Replacements in a minibinder against plant intracellular Ras-group-related LRR protein 8

The starting design was a 67-residue minibinder that lay with its first strand paired against a strand of the target, a sequence from plant intracellular Ras-group-related LRR protein 8.

Target sequence: MKLTTLPPGLGSLTSLRQLHVANNKLTSLPNEIGFLTRLEVLKADNNRITTIPACIGECGSLVEALHFSNNGLKSLPCTLFKHRLQLATLDLHNTEITMDLLREFEGWEDFDERRRSKHQKQVDFRVNSAAFDEGADKN

Starting design: SDIDILTLDANNGKIILIVDGLKYTFYLEDDGKFVPYFSEDDKDADESDVSPYTFIFDENTNELEQQ

Binder Asp4, Leu6 and Leu8 made backbone hydrogen bonds with target Arg17, Gln18 and His20. Binder Ile3, Leu6 and Leu8 also covered a hydrophobic surface formed by target Leu3, Leu13, Leu16, Leu19 and Val21. Binder Leu28, Phe34 and Phe57 gathered around target Met1, while binder Asn62, Leu64 and Gln66 followed the target from Leu3 to Ser12.

All structures and effects on binding were computed from a model's assessment of the interface, and none was measured. Each design was made from, and compared with, the best binder so far, called the baseline.

(1) Replacing Phe57 with Tyr improved predicted binding. The ring, on the binder's fifth strand, stayed against target Met1, left target Leu3 and gained a hydrogen bond to the backbone of target Lys2. The added hydroxyl may have outweighed losses elsewhere, including the salt bridge from binder Asp2 to target Arg38. This design became the baseline.

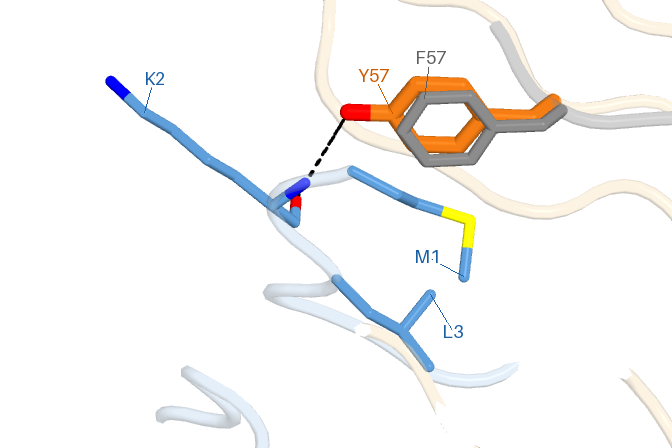
Phe57 to Tyr beside target Met1, Lys2 and Leu3, with the old side chain gray, the new one orange and target residues blue. In every panel, a dashed line is a polar contact in that particular model; a bond that most other predictions lack is treated as absent in the text.

(2) Asn62 to Asp, on the sixth strand, ranked worse. Asn had rested against target Lys2 and hydrogen-bonded with target Thr4, whereas Asp only grazed target Thr5. Binder Tyr57 also lost its bond to target Lys2, suggesting a looser hold on this loop.

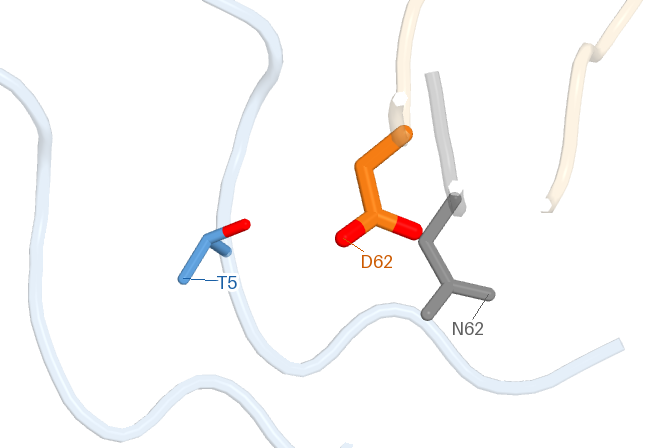
Asn62 to Asp near target Thr5, with the old binder laid onto the new pose.

(3) Leu8 to Val, Asn11 to Tyr and Tyr57 to Phe together gave a large predicted loss. The binder could no longer be placed reliably. Shortening Leu8 may have withdrawn it from target Leu3 and Val21, and Phe lacked the hydroxyl that had reached target Lys2, but the effects were not separated.

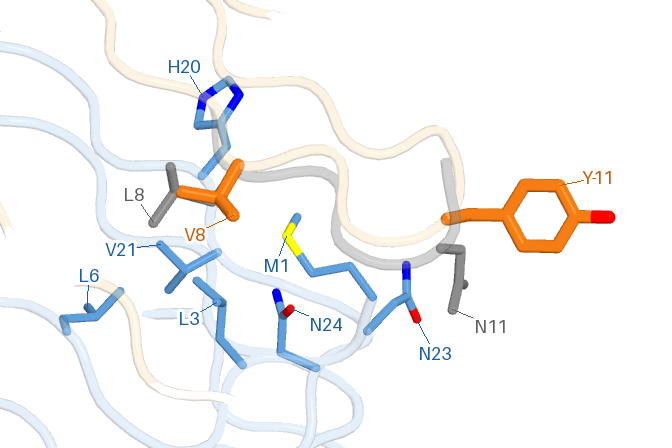
Leu8 to Val and Asn11 to Tyr near target Leu3, Val21, Asn23 and Asn24.

(4) With Ile5 to Asn, computed binding went down sharply. Ile had leaned on target Gln18, and the new design had no dependable placement. Asn is a poor strand former and may have unsettled the pairing with the target.

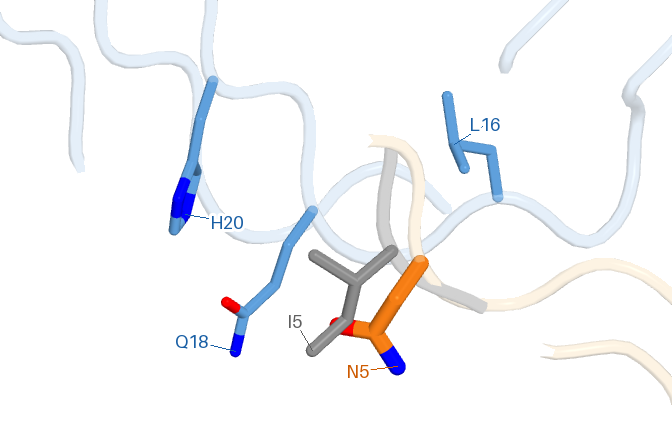
Ile5 to Asn beside target Leu16, Gln18 and His20.

(5) A design combining Ile3 to Val, Asp4 to Gly and Asp9 to Pro ranked far worse. Its position on the target was uncertain. Ile3 had covered target Leu13 and Leu16, Asp4 had paired with target Arg17 and Gln18, and Asp9 had scarcely met the target. Flexible Gly and Pro, which lacks a backbone NH, could each have disrupted the first strand.

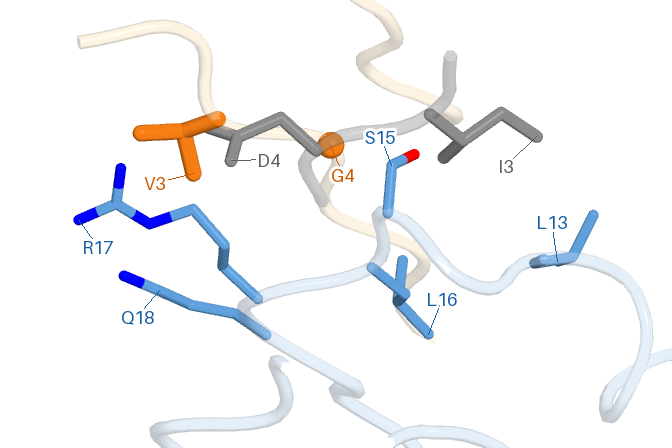
Ile3 to Val and Asp4 to Gly, laid onto the earlier pose near target Leu13, Leu16, Arg17 and Gln18.

(6) Predicted binding was greatly reduced by Tyr57 to Glu. No reliable complex emerged. The replacement removed the ring that had lain on target Met1 and the hydroxyl bonded to target Lys2, and a carboxylate probably suited this nonpolar site poorly.

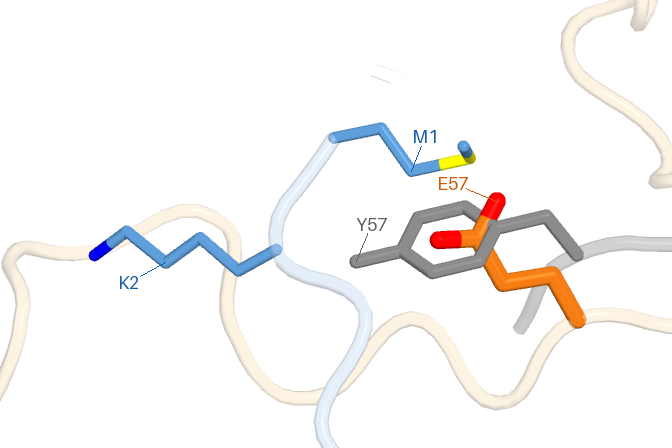
Tyr57 to Glu, laid onto the earlier pose beside target Met1 and Lys2.

(7) Leu6 to Asn, Asn62 to Gln and Glu63 to His produced a predicted loss. The binder sat differently: Asn6 bonded to the backbone of target Arg17 and Gln18, without Leu's packing on target Leu16 and Leu19. Gln62 lacked the bonds to target Thr4, and His63 met target Ser12. Losing a hydrophobic anchor may have allowed the shift, though no replacement was isolated.

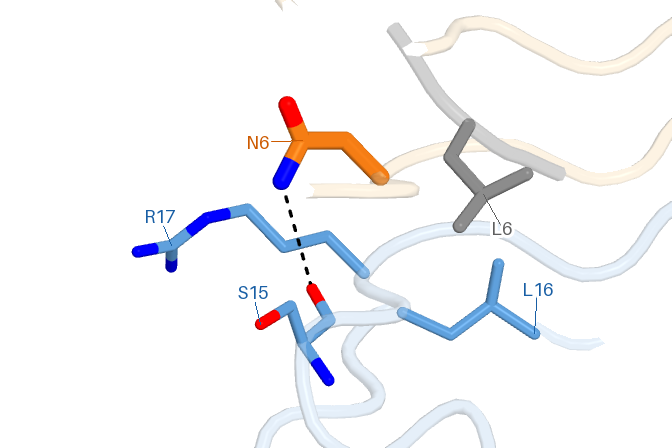
Leu6 to Asn near target Ser15, Leu16 and Arg17, with the old binder laid onto the new pose.

(8) Ala10 to Gln ranked far worse. Ala, in the loop after the first strand, had made a backbone hydrogen bond to target Asn24. The longer side chain may not have fitted there, but the complex was too uncertain to show this.

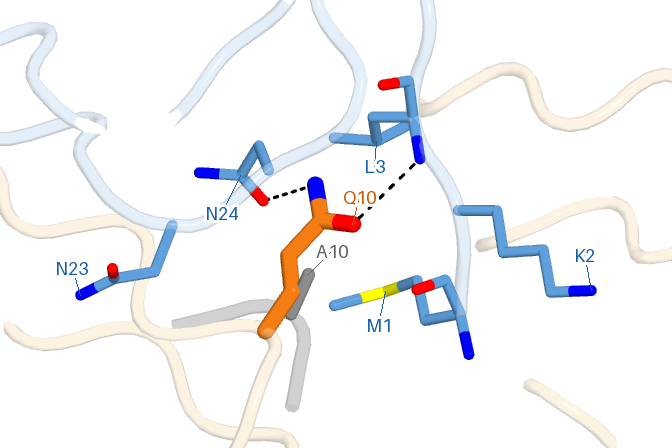
Ala10 to Gln near target Met1, Asn23 and Asn24.

(9) Computed binding went down with Ile5 to Lys, Leu22 to Lys and Tyr57 to Phe. Lys5 reached target His20 as well as Gln18, and binder position 22 had no lasting target contact before or after. Phe57 regained target Leu3 but gave up the bond to target Lys2. That reversal of design 1 plausibly contributed.

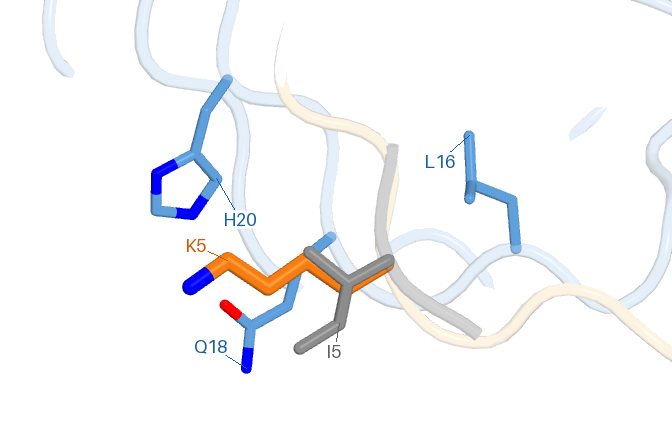
Ile5 to Lys beside target Leu16, Gln18 and His20.

(10) Thr7 to Asn brought a large predicted loss. Both residues lay against target His20. Elsewhere, binder Ile3 lost its hydrogen bond to target Ser15, while binder Asn11 and Thr61 gained contacts. These shifts did not explain so large a loss, although Asn's weaker preference for strands might.

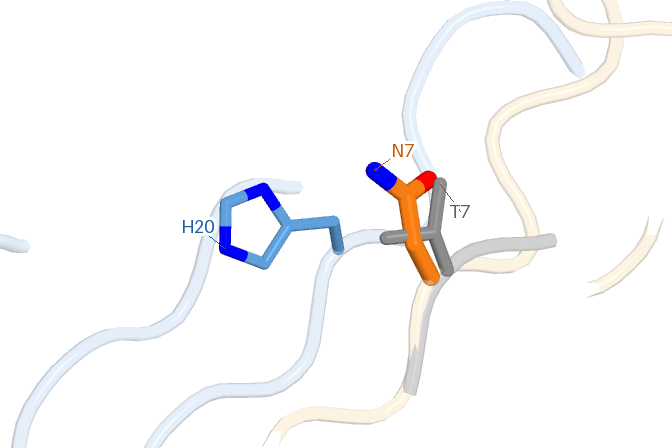
Thr7 to Asn beside target His20.

(11) Replacing Leu64 with Phe greatly reduced predicted binding. Leu had fitted against target Leu3 and Pro7, and with Phe the binder found no clear seat. The site may have been too tight for a rigid aromatic ring.

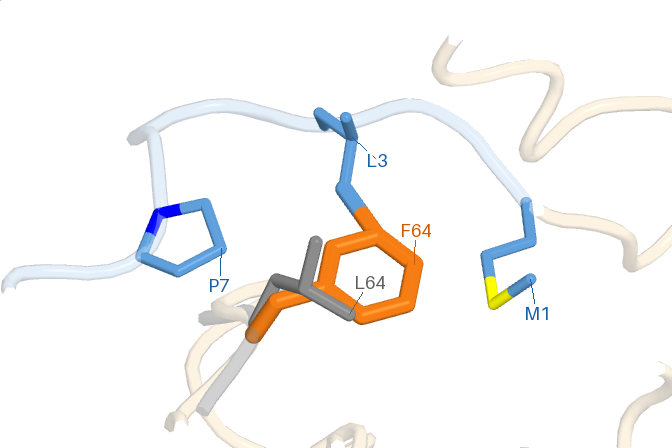
Leu64 to Phe near target Met1, Leu3 and Pro7.

(12) Asp2 to Thr, Ile3 to Asn and Leu6 to Gln together ranked far worse. The binder's placement became unreliable. Asp2 had touched target Ser15, while Ile3 and Leu6 had covered target Leu13, Leu16 and Leu19. Polar amides were probably poor partners for those leucines, though each replacement's share was unknown.

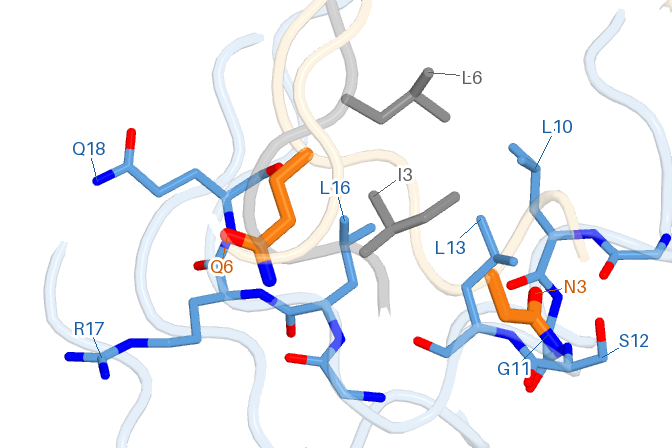
Leu6 to Gln and Ile3 to Asn, laid onto the earlier pose near target Leu13, Ser15 and Leu16.

(13) Computed binding went down steeply with Leu6 to Val. Val kept the backbone pairing and still touched target Leu16 and Leu19, but binder Ile3 left target Leu16 and binder Tyr57 lost its bond to target Lys2. The shorter side chain may have filled the hydrophobic surface less completely.

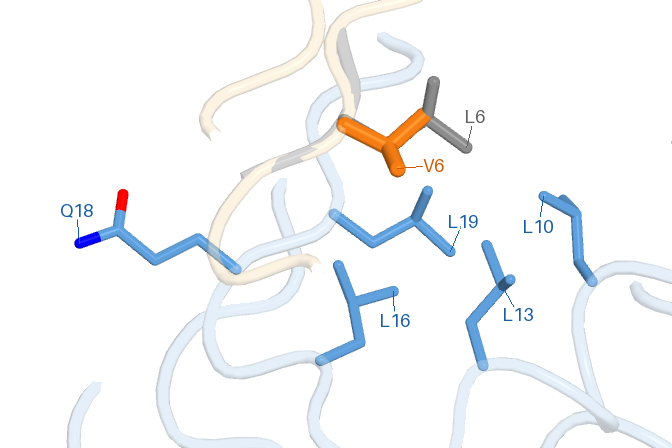
Leu6 to Val among target Leu10, Leu13, Leu16 and Leu19.

(14) Thr7 to His reduced predicted binding. The residue still rested on target His20, and binder Thr61 gained a backbone hydrogen bond to target Thr4, so the contacts offered no explanation. As in design 10, β-branched Thr may have supported the strand better.

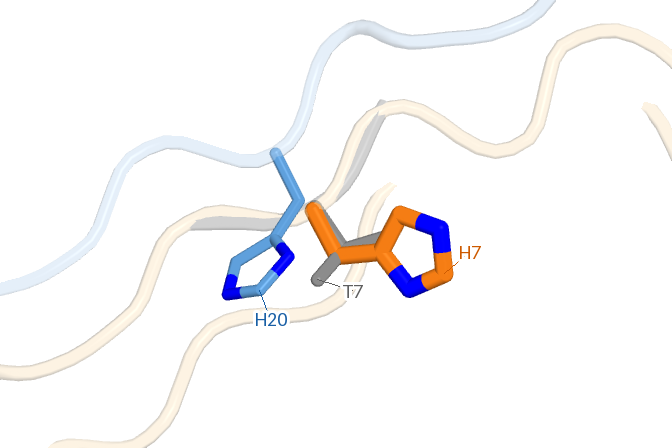
Thr7 to His beside target His20.

(15) A large predicted loss followed Thr61 to His. This loop residue had only brushed target Thr4, yet the new design could not be docked with confidence. So slight a contact did not account for the result.

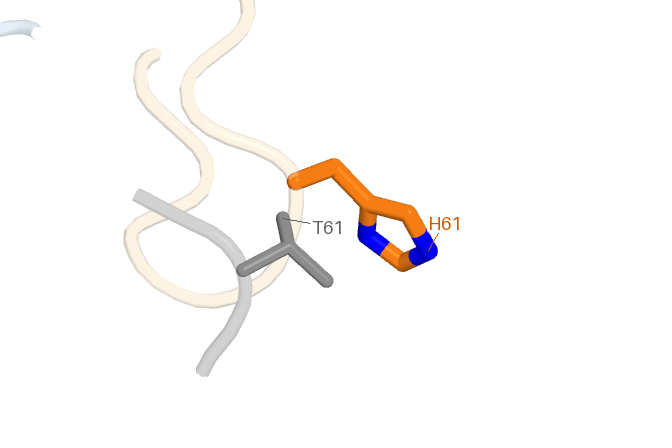
Thr61 to His, with no target residue close enough to be drawn.

(16) Ile5 to Thr ranked better. Thr stayed against target Gln18, and binder Thr7 gained a hydrogen bond to target His20, although binder Leu8 lost contacts with target Leu3 and Asn24. Thr may have matched these polar neighbors while still favoring a strand, unlike Asn. The baseline now carried Thr5 and Tyr57.

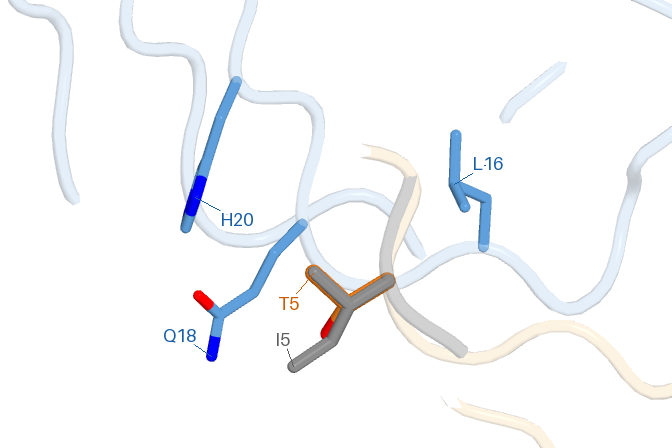
Ile5 to Thr beside target Leu16, Gln18 and His20.

(17) Predicted binding was essentially unchanged by Thr5 to Glu. The longer side chain reached target His20 as well as Gln18, and binder Leu8 recovered its lost contacts. The backbone bond with target Arg17 moved from binder Asp4 to Ile3, which lost its bond with target Leu16. Gains and losses apparently balanced, and the baseline kept Thr5.

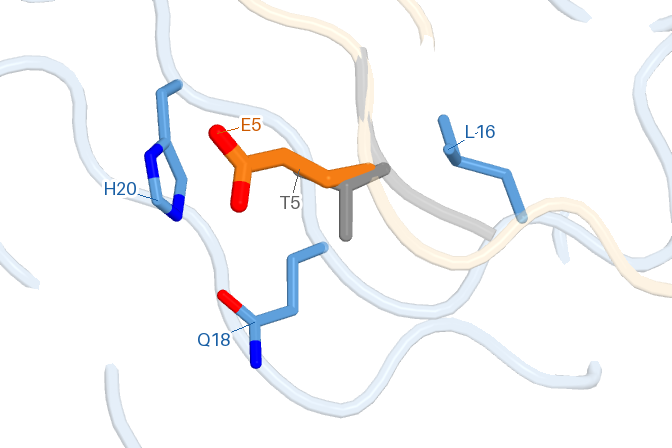
Thr5 to Glu beside target Leu16, Gln18 and His20.

(18) Asn62 to Asp, made on the Thr5 baseline, ranked worse. Asp kept the hydrogen bonds with target Thr4 but no longer lay against target Lys2. As in design 2, binder Tyr57 lost its bond to that lysine's backbone, a possible common cause.

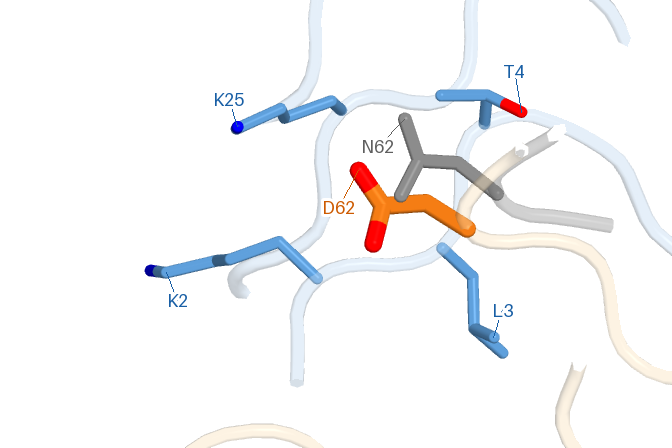
Asn62 to Asp near target Lys2, Leu3, Thr4 and Lys25.

(19) Thr5 to Glu, Asn62 to Asp and Gln66 to Leu together gave a predicted gain. Glu5 spanned target Gln18 and His20. Asp62 exchanged the bonds with target Thr4 for a salt bridge to target Lys2, and binder Tyr57 kept its hydrogen bond. Leu66 lost Gln's bond to the backbone of target Leu10 but stayed on target Pro7 and Gly9 and reached target Leu13. Since Glu5 alone had been neutral and Asp62 alone unfavorable, this added hydrophobic cover was a plausible contributor, but Leu66 was never tried alone. All three replacements were kept.

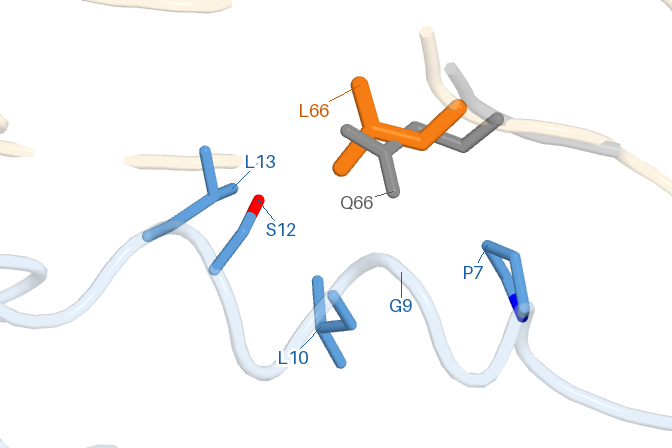
Gln66 to Leu near target Pro7, Gly9, Leu10 and Leu13.

Design 19 was the best overall. It carried Ile5 to Glu, Phe57 to Tyr, Asn62 to Asp and Gln66 to Leu, ranked far better than the start and had a confidently predicted interface.

Final design: SDIDELTLDANNGKIILIVDGLKYTFYLEDDGKFVPYFSEDDKDADESDVSPYTFIYDENTDELELQ

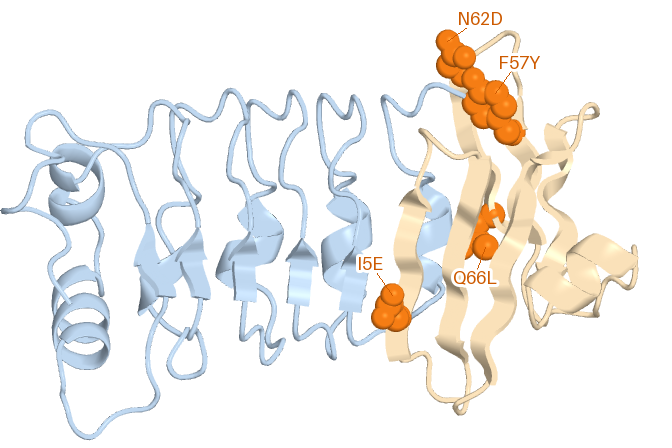
The whole final complex, with the target pale blue, the binder pale orange and side chains that differ from the start as orange spheres.

The predictions favored a binder strand paired with target Gln18 and His20, with binder Ile3, Leu6 and Leu8 covering the adjacent hydrophobic surface. On the strand's other face, they favored Thr or Glu at position 5 and Thr at 7. Near the target's first residues, they preferred Tyr57, which offered a ring to target Met1 and a hydroxyl to the backbone of target Lys2, along with aliphatic Leu64. Binder Asp62 was favored only alongside Glu5 and Leu66. The predictions disfavored Asn at binder position 5 or 7, His at 7, a shorter side chain at 6, Glu at 57 and the bulkier residues tried at 10, 61 and 64, as well as combinations that made position 6 polar or put Gly and Pro into the pairing strand.